Designing a minibinder against ADP-ribose pyrophosphatase

How does a small protein hold a surface that mixes acidic side chains, nonpolar patches and the exposed backbone of a strand? Each polar group it covers gives up water and needs something in return. This is the problem posed by a site on ADP-ribose pyrophosphatase from a Verrucomicrobiota bacterium.

Target sequence: MGKKTKKLPDYELAGIETIARGVCILEGKLLLCRAKGGKTTYLPGGHIEFGETGREALCREIKEELGLEAKTGAFLGVVENAFLQKGKPHAEINLVYELFLDEKEARTATAQEDWIEFEWCPLAELGQAHVLPSVFEVLAENPHAHFEV

Starting binder, 92 residues: SAAERLAAFIEELAEELGAEAEVKVEGNNVYARVFIEEEKQIKFLRFLSRFVNKLAKEGANVKLEATLIAPSGKRFEVKAYPTGSLHVRIRR

All structures and binding changes described here are computed predictions rather than experimental observations. In the starting model, the binder's second helix lies against the target from Ser134 to Asn142, and its fifth strand pairs with the target strand running from His144 to Glu148. Every mutation is in the binder, and each mutant is built on and compared with the baseline, the best design so far.

1. Problem: Is the L45E mutant expected to keep, gain or lose binding? Solution: It is expected to lose a great deal. Leu45, on the binder's second helix, rests against target Val138. With glutamate there, the model finds no reliable placement for the binder. A likely reason is the cost of stripping water from a charged group to set it against a nonpolar side chain.

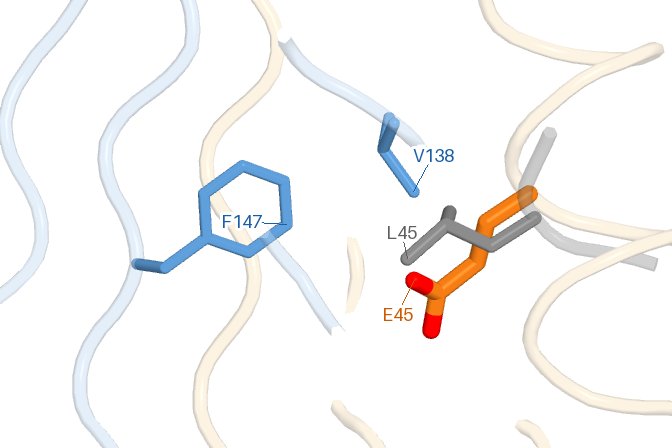
L45E is shown near target Val138 and Phe147, with the old side chain gray, the new one orange and the target's residues blue. These views use one predicted model apiece and draw its polar contacts as dashes; the text goes by what most predictions agree on, which may be fewer bonds.

2. Problem: With L45F and L86V, is the binder predicted to become less sticky toward the target? Solution: Yes, it is predicted to be less sticky. In the baseline, binder Leu45 meets target Val138, while Leu86, on the fifth strand, pairs its backbone with target His144 and His146 and leans on Ala145. The mutant's placement is uncertain. Phenylalanine may be too bulky or valine too short, but their effects cannot be separated.

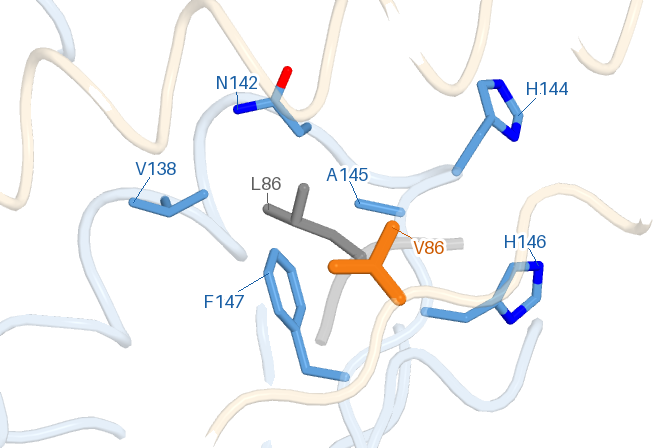
L86V is shown with target Val138, Asn142 and His144 through Phe147.

3. Problem: Is the mutant with L86G and R92Y predicted to bind less well than the baseline? Solution: Yes, much weaker binding is predicted. Binder Arg92, in a loop, only grazes target Val149, whereas Leu86 belongs to the paired strand. Glycine removes the side chain that meets target Ala145 and may loosen that strand. This is a plausible cause, though no dependable complex emerges and the tyrosine may contribute.

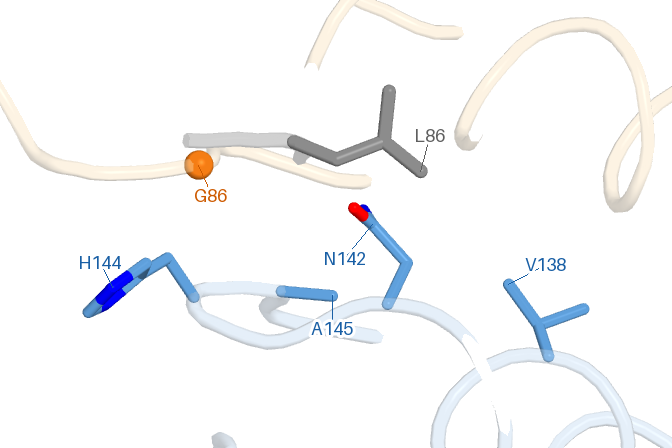
L86G is shown with target Val138, Asn142, His144 and Ala145, with the mutant laid onto the earlier design's pose.

4. Problem: Is S85F likely to strengthen binding? Solution: Yes, stronger binding is predicted. Ser85, on the binder's fifth strand, scarcely reaches target His144, but phenylalanine lies against His144, Ala145 and His146. Its broad ring probably covers surface that serine leaves open, and histidines make good partners for an aromatic group. S85F joins the baseline.

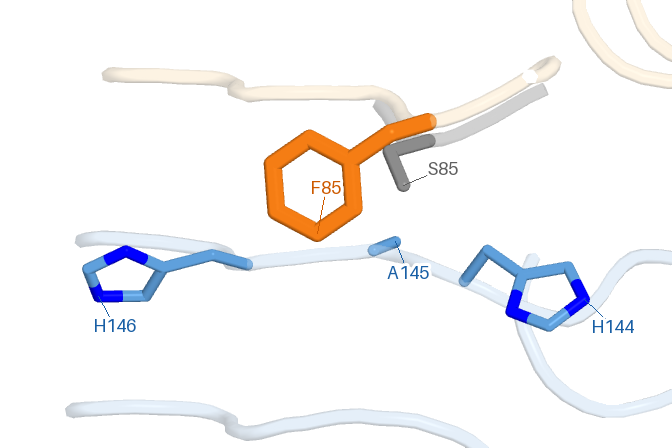
S85F is shown with target His144, Ala145 and His146.

5. Problem: Is the R89E mutant expected to keep, gain or lose binding? Solution: It is predicted to lose binding heavily. Arg89, on the binder's fifth strand, lies along target Glu148 and forms a salt bridge with it. Glutamate still touches Glu148, but now puts one negative charge beside another. Repulsion is the natural explanation, and the baseline keeps its arginine.

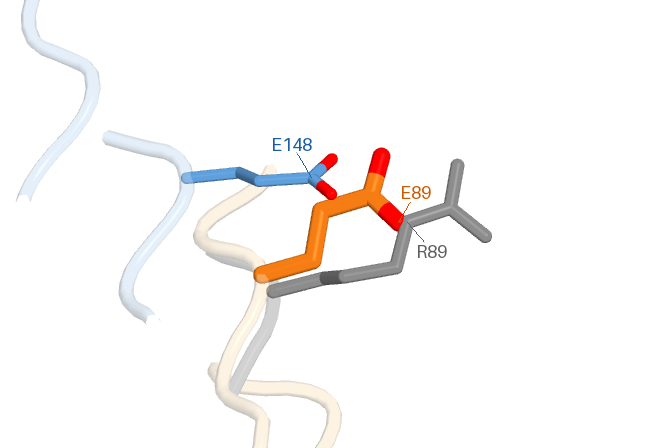
R89E is shown with target Glu148.

6. Problem: Is F85L predicted to make the binder less sticky? Solution: Yes, less sticky in the model. Leucine at binder position 85 still meets target His144 and Ala145 but loses the ring's contact with His146. Being nonpolar therefore seems insufficient here, and the reach or flat shape of phenylalanine probably matters too.

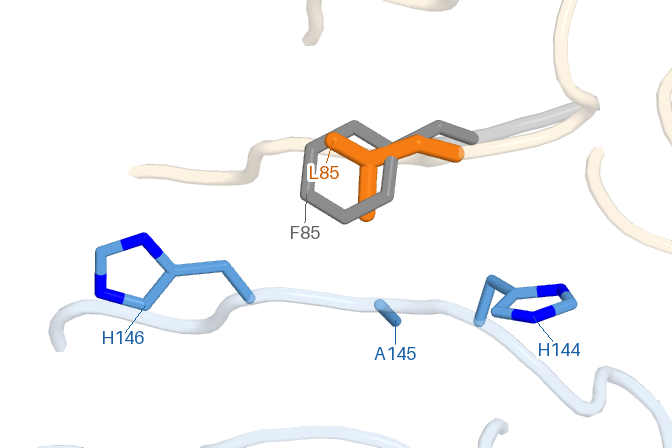
F85L is shown with target His144, Ala145 and His146.

7. Problem: Is weaker binding expected from N53K together with T83D? Solution: No, better binding is expected. Asn53, on the binder's second helix, only brushes the target from Asn142 to His144. Lysine settles against target Asn142 and Pro143 and hydrogen bonds to the backbone of Pro143 and His144, as suits a long, flexible donor. In a binder loop, Thr83 has no lasting target contact, while Asp83 just reaches target His144. The lysine's contacts are suggestive, but neither mutation is tested alone. Both enter the baseline.

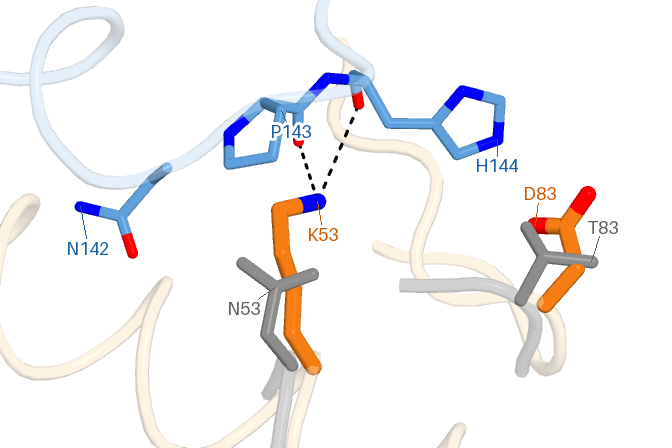
N53K and T83D are shown with target Asn142, Pro143 and His144.

8. Problem: Is L45A likely to strengthen binding? Solution: No, it is predicted to weaken it. Binder Leu45 sits against target Val138, which the short alanine hardly reaches. Since no charge is introduced, the loss suggests that this helix position needs enough nonpolar bulk to fill the space between the proteins.

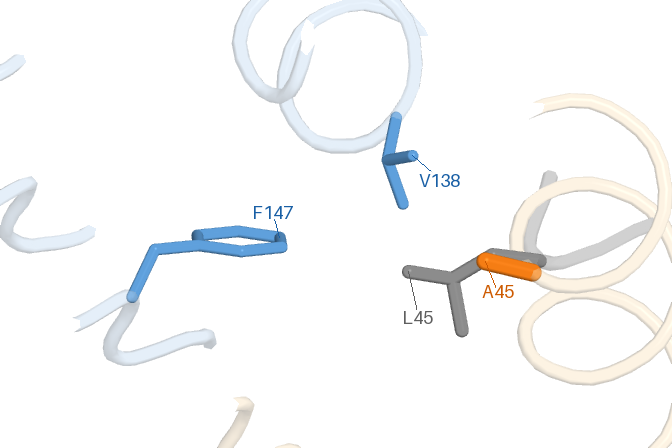
L45A is shown with target Val138 and Phe147.

9. Problem: Is the mutant with I69E and F85S expected to keep, gain or lose binding? Solution: It is expected to lose binding. Position 69, on the binder's third strand, makes no consistent target contact in either form. Serine at 85 gives up the contacts with target His144, Ala145 and His146, and the binder shifts, so that Ser85 meets target Phe75 and binder Leu86 pairs with the backbone of target Leu76. On the helix, Ile42 leaves target Glu137 and Val138, while binder Arg46 and Lys53 gain contacts with target Glu141. The ring may help fix the binder's position, although an effect of I69E cannot be excluded.

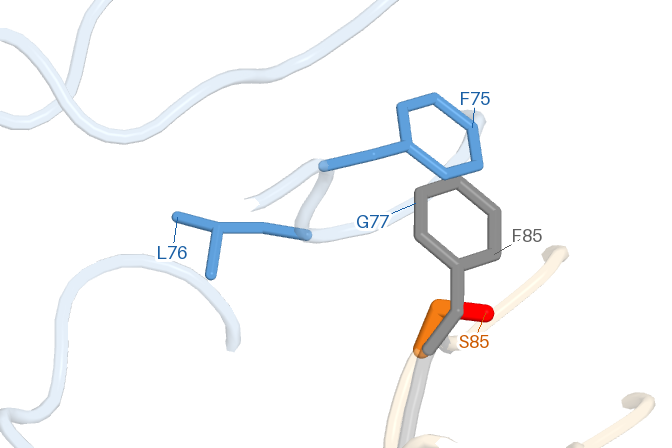
F85S is shown with target Phe75, Leu76 and Gly77, with the old binder laid onto the new pose.

10. Problem: With F85L and R92L, is the binder expected to become less sticky? Solution: Yes, it is computed to be far less sticky. Binder Leu85 again misses target His146, and loop position 92 has no stable target contact before or after. Elsewhere, binder Ser49 and Arg50 lose contacts with target Asn142, Lys53 moves a hydrogen bond from the backbone of target Pro143 to that of Asn142, and Arg46 gains packing against target Glu141. These changes do not clearly explain why the loss exceeds that from F85L alone in mutant 6.

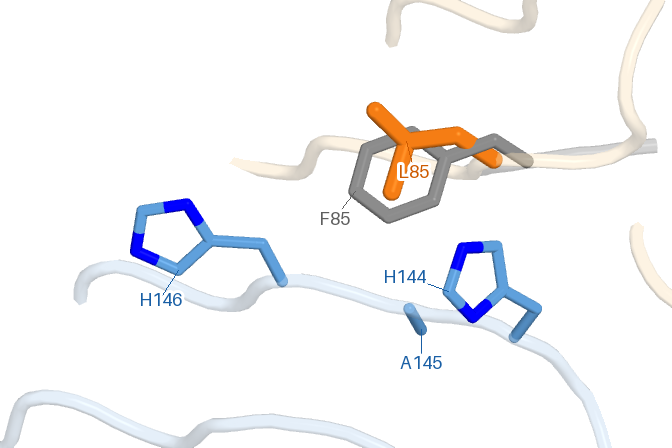
F85L is shown with target His144, Ala145 and His146.

11. Problem: Is the mutant with F76I and R89K predicted to bind less well than the baseline? Solution: No, much better binding is predicted. Phe76, on the binder's fourth strand, skims target Val135, and isoleucine makes no persistent contact. Binder Lys89 stays against target Glu148 but lacks arginine's salt bridge. The helix also adjusts: Arg46 gains packing against target Glu141 and Lys53 bonds to the backbone of target Asn142, while Ile42 leaves target Val138, and Ser49 and Arg50 lose contacts with target Asn142. The contacts do not account for so large a gain, and neither mutation can be credited alone. Both are carried forward.

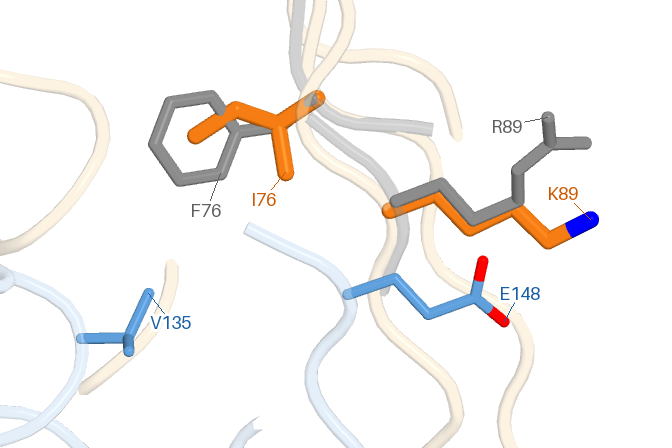
R89K and F76I are shown with target Val135 and Glu148.

12. Problem: Is I42Q likely to strengthen binding? Solution: No, it is predicted to weaken it sharply. Ile42, on the binder's second helix, fits against target Ser134, Val135 and Glu137. Glutamine keeps only Ser134, to which it adds a hydrogen bond. That bond probably offers little beyond what water already provides, and so fails to repay the lost nonpolar packing.

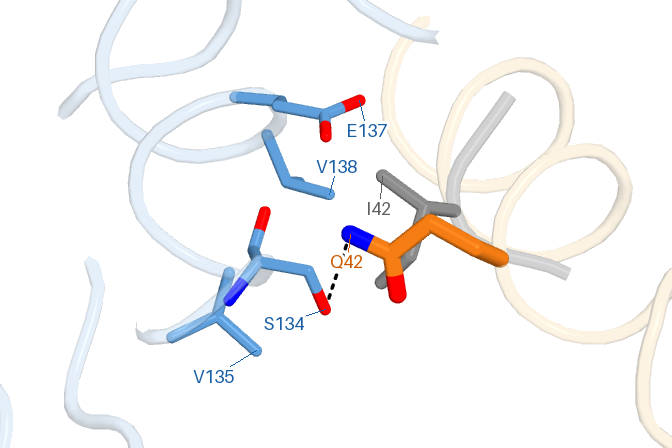
I42Q is shown with target Ser134, Val135, Glu137 and Val138.

13. Problem: On the present baseline, is F85L expected to keep, gain or lose binding? Solution: It is expected to lose binding. Binder Phe85 spans target His144, Ala145 and His146, whereas leucine now makes only glancing contact with His144 and Ala145. The agreement with mutant 6 suggests that the preference for the ring survives changes elsewhere in the binder.

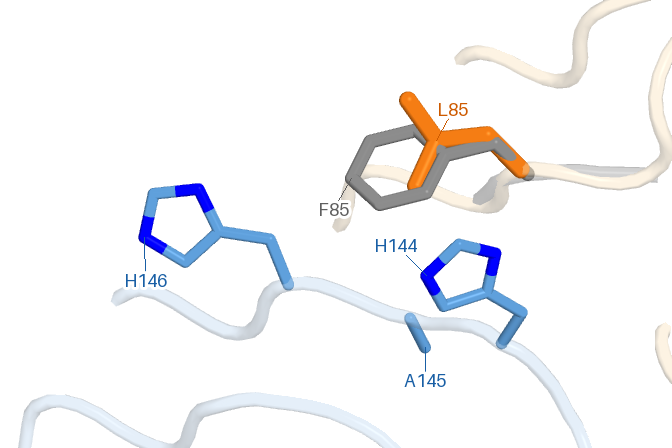
F85L is shown with target His144, Ala145 and His146.

14. Problem: Are R46S and F85E expected to make the binder less sticky? Solution: Yes, it is predicted to be much less sticky. Arg46, on the binder's second helix, hydrogen bonds to the backbone of target Leu123, lies across Glu137, Val138 and Glu141, and forms a salt bridge with Glu141. Serine has neither that reach nor that charge, and F85E trades the binder's ring for an acid facing an already acidic site. Both could hurt, but the mutant cannot be placed with confidence and their shares are unknown.

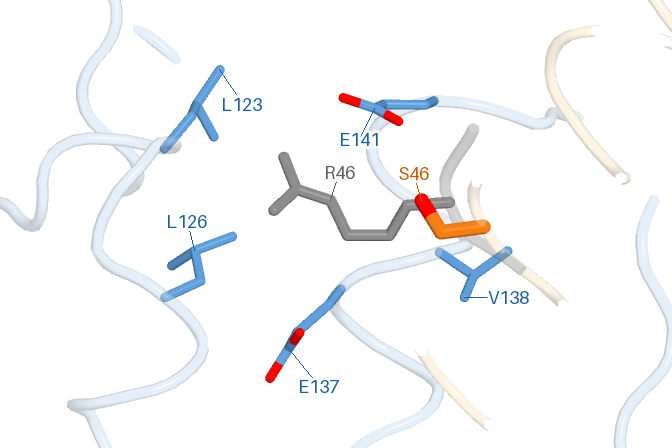
R46S is shown with target Leu123, Leu126, Glu137, Val138 and Glu141.

15. Problem: Is weaker binding expected with I42D and I90M? Solution: Yes, far weaker binding is expected. No trustworthy arrangement is found, so only the old contacts offer clues. Aspartate at binder position 42 would bring negative charge toward target Glu137 and nonpolar Val135. Ile90, on the binder's fifth strand, pairs with the backbone of target Glu148 and touches Val149, and flexible methionine may fit less neatly. Mutant 12 makes I42D a reasonable suspect without clearing I90M.

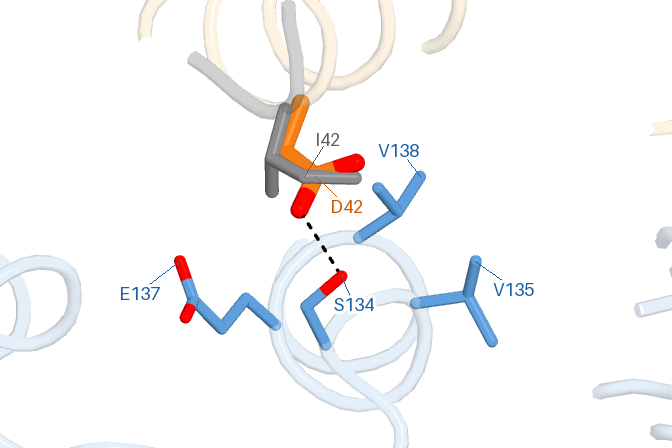
I42D is shown with target Ser134, Val135, Glu137 and Val138.

16. Problem: Are H87K and V88N likely to strengthen binding? Solution: No, they are predicted to weaken it greatly. On the binder's fifth strand, His87 rests on target His146 and hydrogen bonds to Glu148, while lysine only grazes them. Binder Asn88 preserves valine's backbone pairing with target His146 and Glu148 and its contact with Phe147, and even adds a bond to the His146 backbone. Among other changes, binder Leu86 loses its packing against target Ala145. The missing histidine contacts, a polar amide beside a nonpolar ring, or both may be responsible.

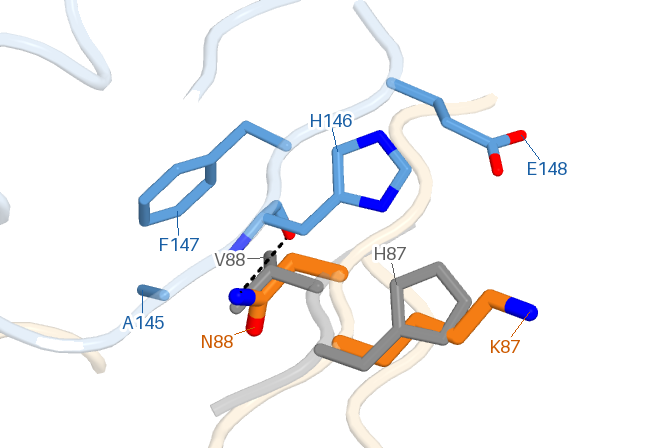
V88N and H87K are shown with target Ala145, His146, Phe147 and Glu148.

17. Problem: Is the mutant with S49A and K53N expected to keep, gain or lose binding? Solution: It is expected to keep about the same binding. On the binder's second helix, position 49 touches target Val138 and Glu141 only lightly as either serine or alanine. Binder Asn53 hydrogen bonds to the backbone of target Glu141 and Asn142, just as Lys53 now does. Donating hydrogen bonds may thus matter more than charge here, which cautions against crediting lysine alone for mutant 7. The baseline is unchanged.

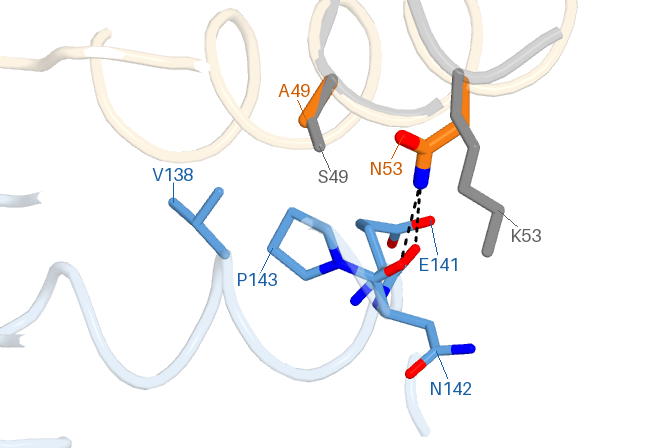
K53N and S49A are shown with target Val138, Glu141, Asn142 and Pro143.

The best design overall is mutant 11, which carries N53K, F76I, T83D, S85F and R89K. It is predicted to bind far better than the starting design, and its interface is modelled with confidence.

Final sequence: SAAERLAAFIEELAEELGAEAEVKVEGNNVYARVFIEEEKQIKFLRFLSRFVKKLAKEGANVKLEATLIAPSGKRIEVKAYPDGFLHVKIRR

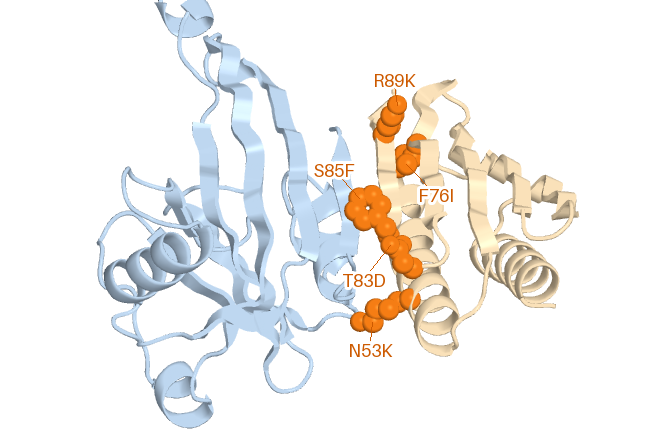
The whole final complex is shown with the target pale blue, the binder pale orange and the side chains that differ from the start as orange spheres.

The predictions favor a binder that pairs a strand with the target's edge and lays a helix alongside. On the strand, binder Leu86, Val88 and Ile90 supply backbone hydrogen bonds and nonpolar contact with target Ala145, Phe147 and Val149. Binder position 85 does best with an aromatic ring across the target's histidines, and His87 is worth keeping along with Val88. Position 89 favors a positive side chain beside target Glu148, though a salt bridge appears dispensable, and lysine there does well in combination with binder Ile76.

On the helix, the predictions favor nonpolar Ile42 and Leu45 against target Val135 and Val138, and retain Arg46 and Arg50 facing target Glu141. Binder position 53 appears to accept either lysine or asparagine as a donor to the target backbone. The changes to avoid are polar or acidic side chains at binder position 42, an acid or a very small residue at 45, an acid at 89, loss of the ring at 85 and, less certainly, serine at 46, glycine at 86 or asparagine at 88.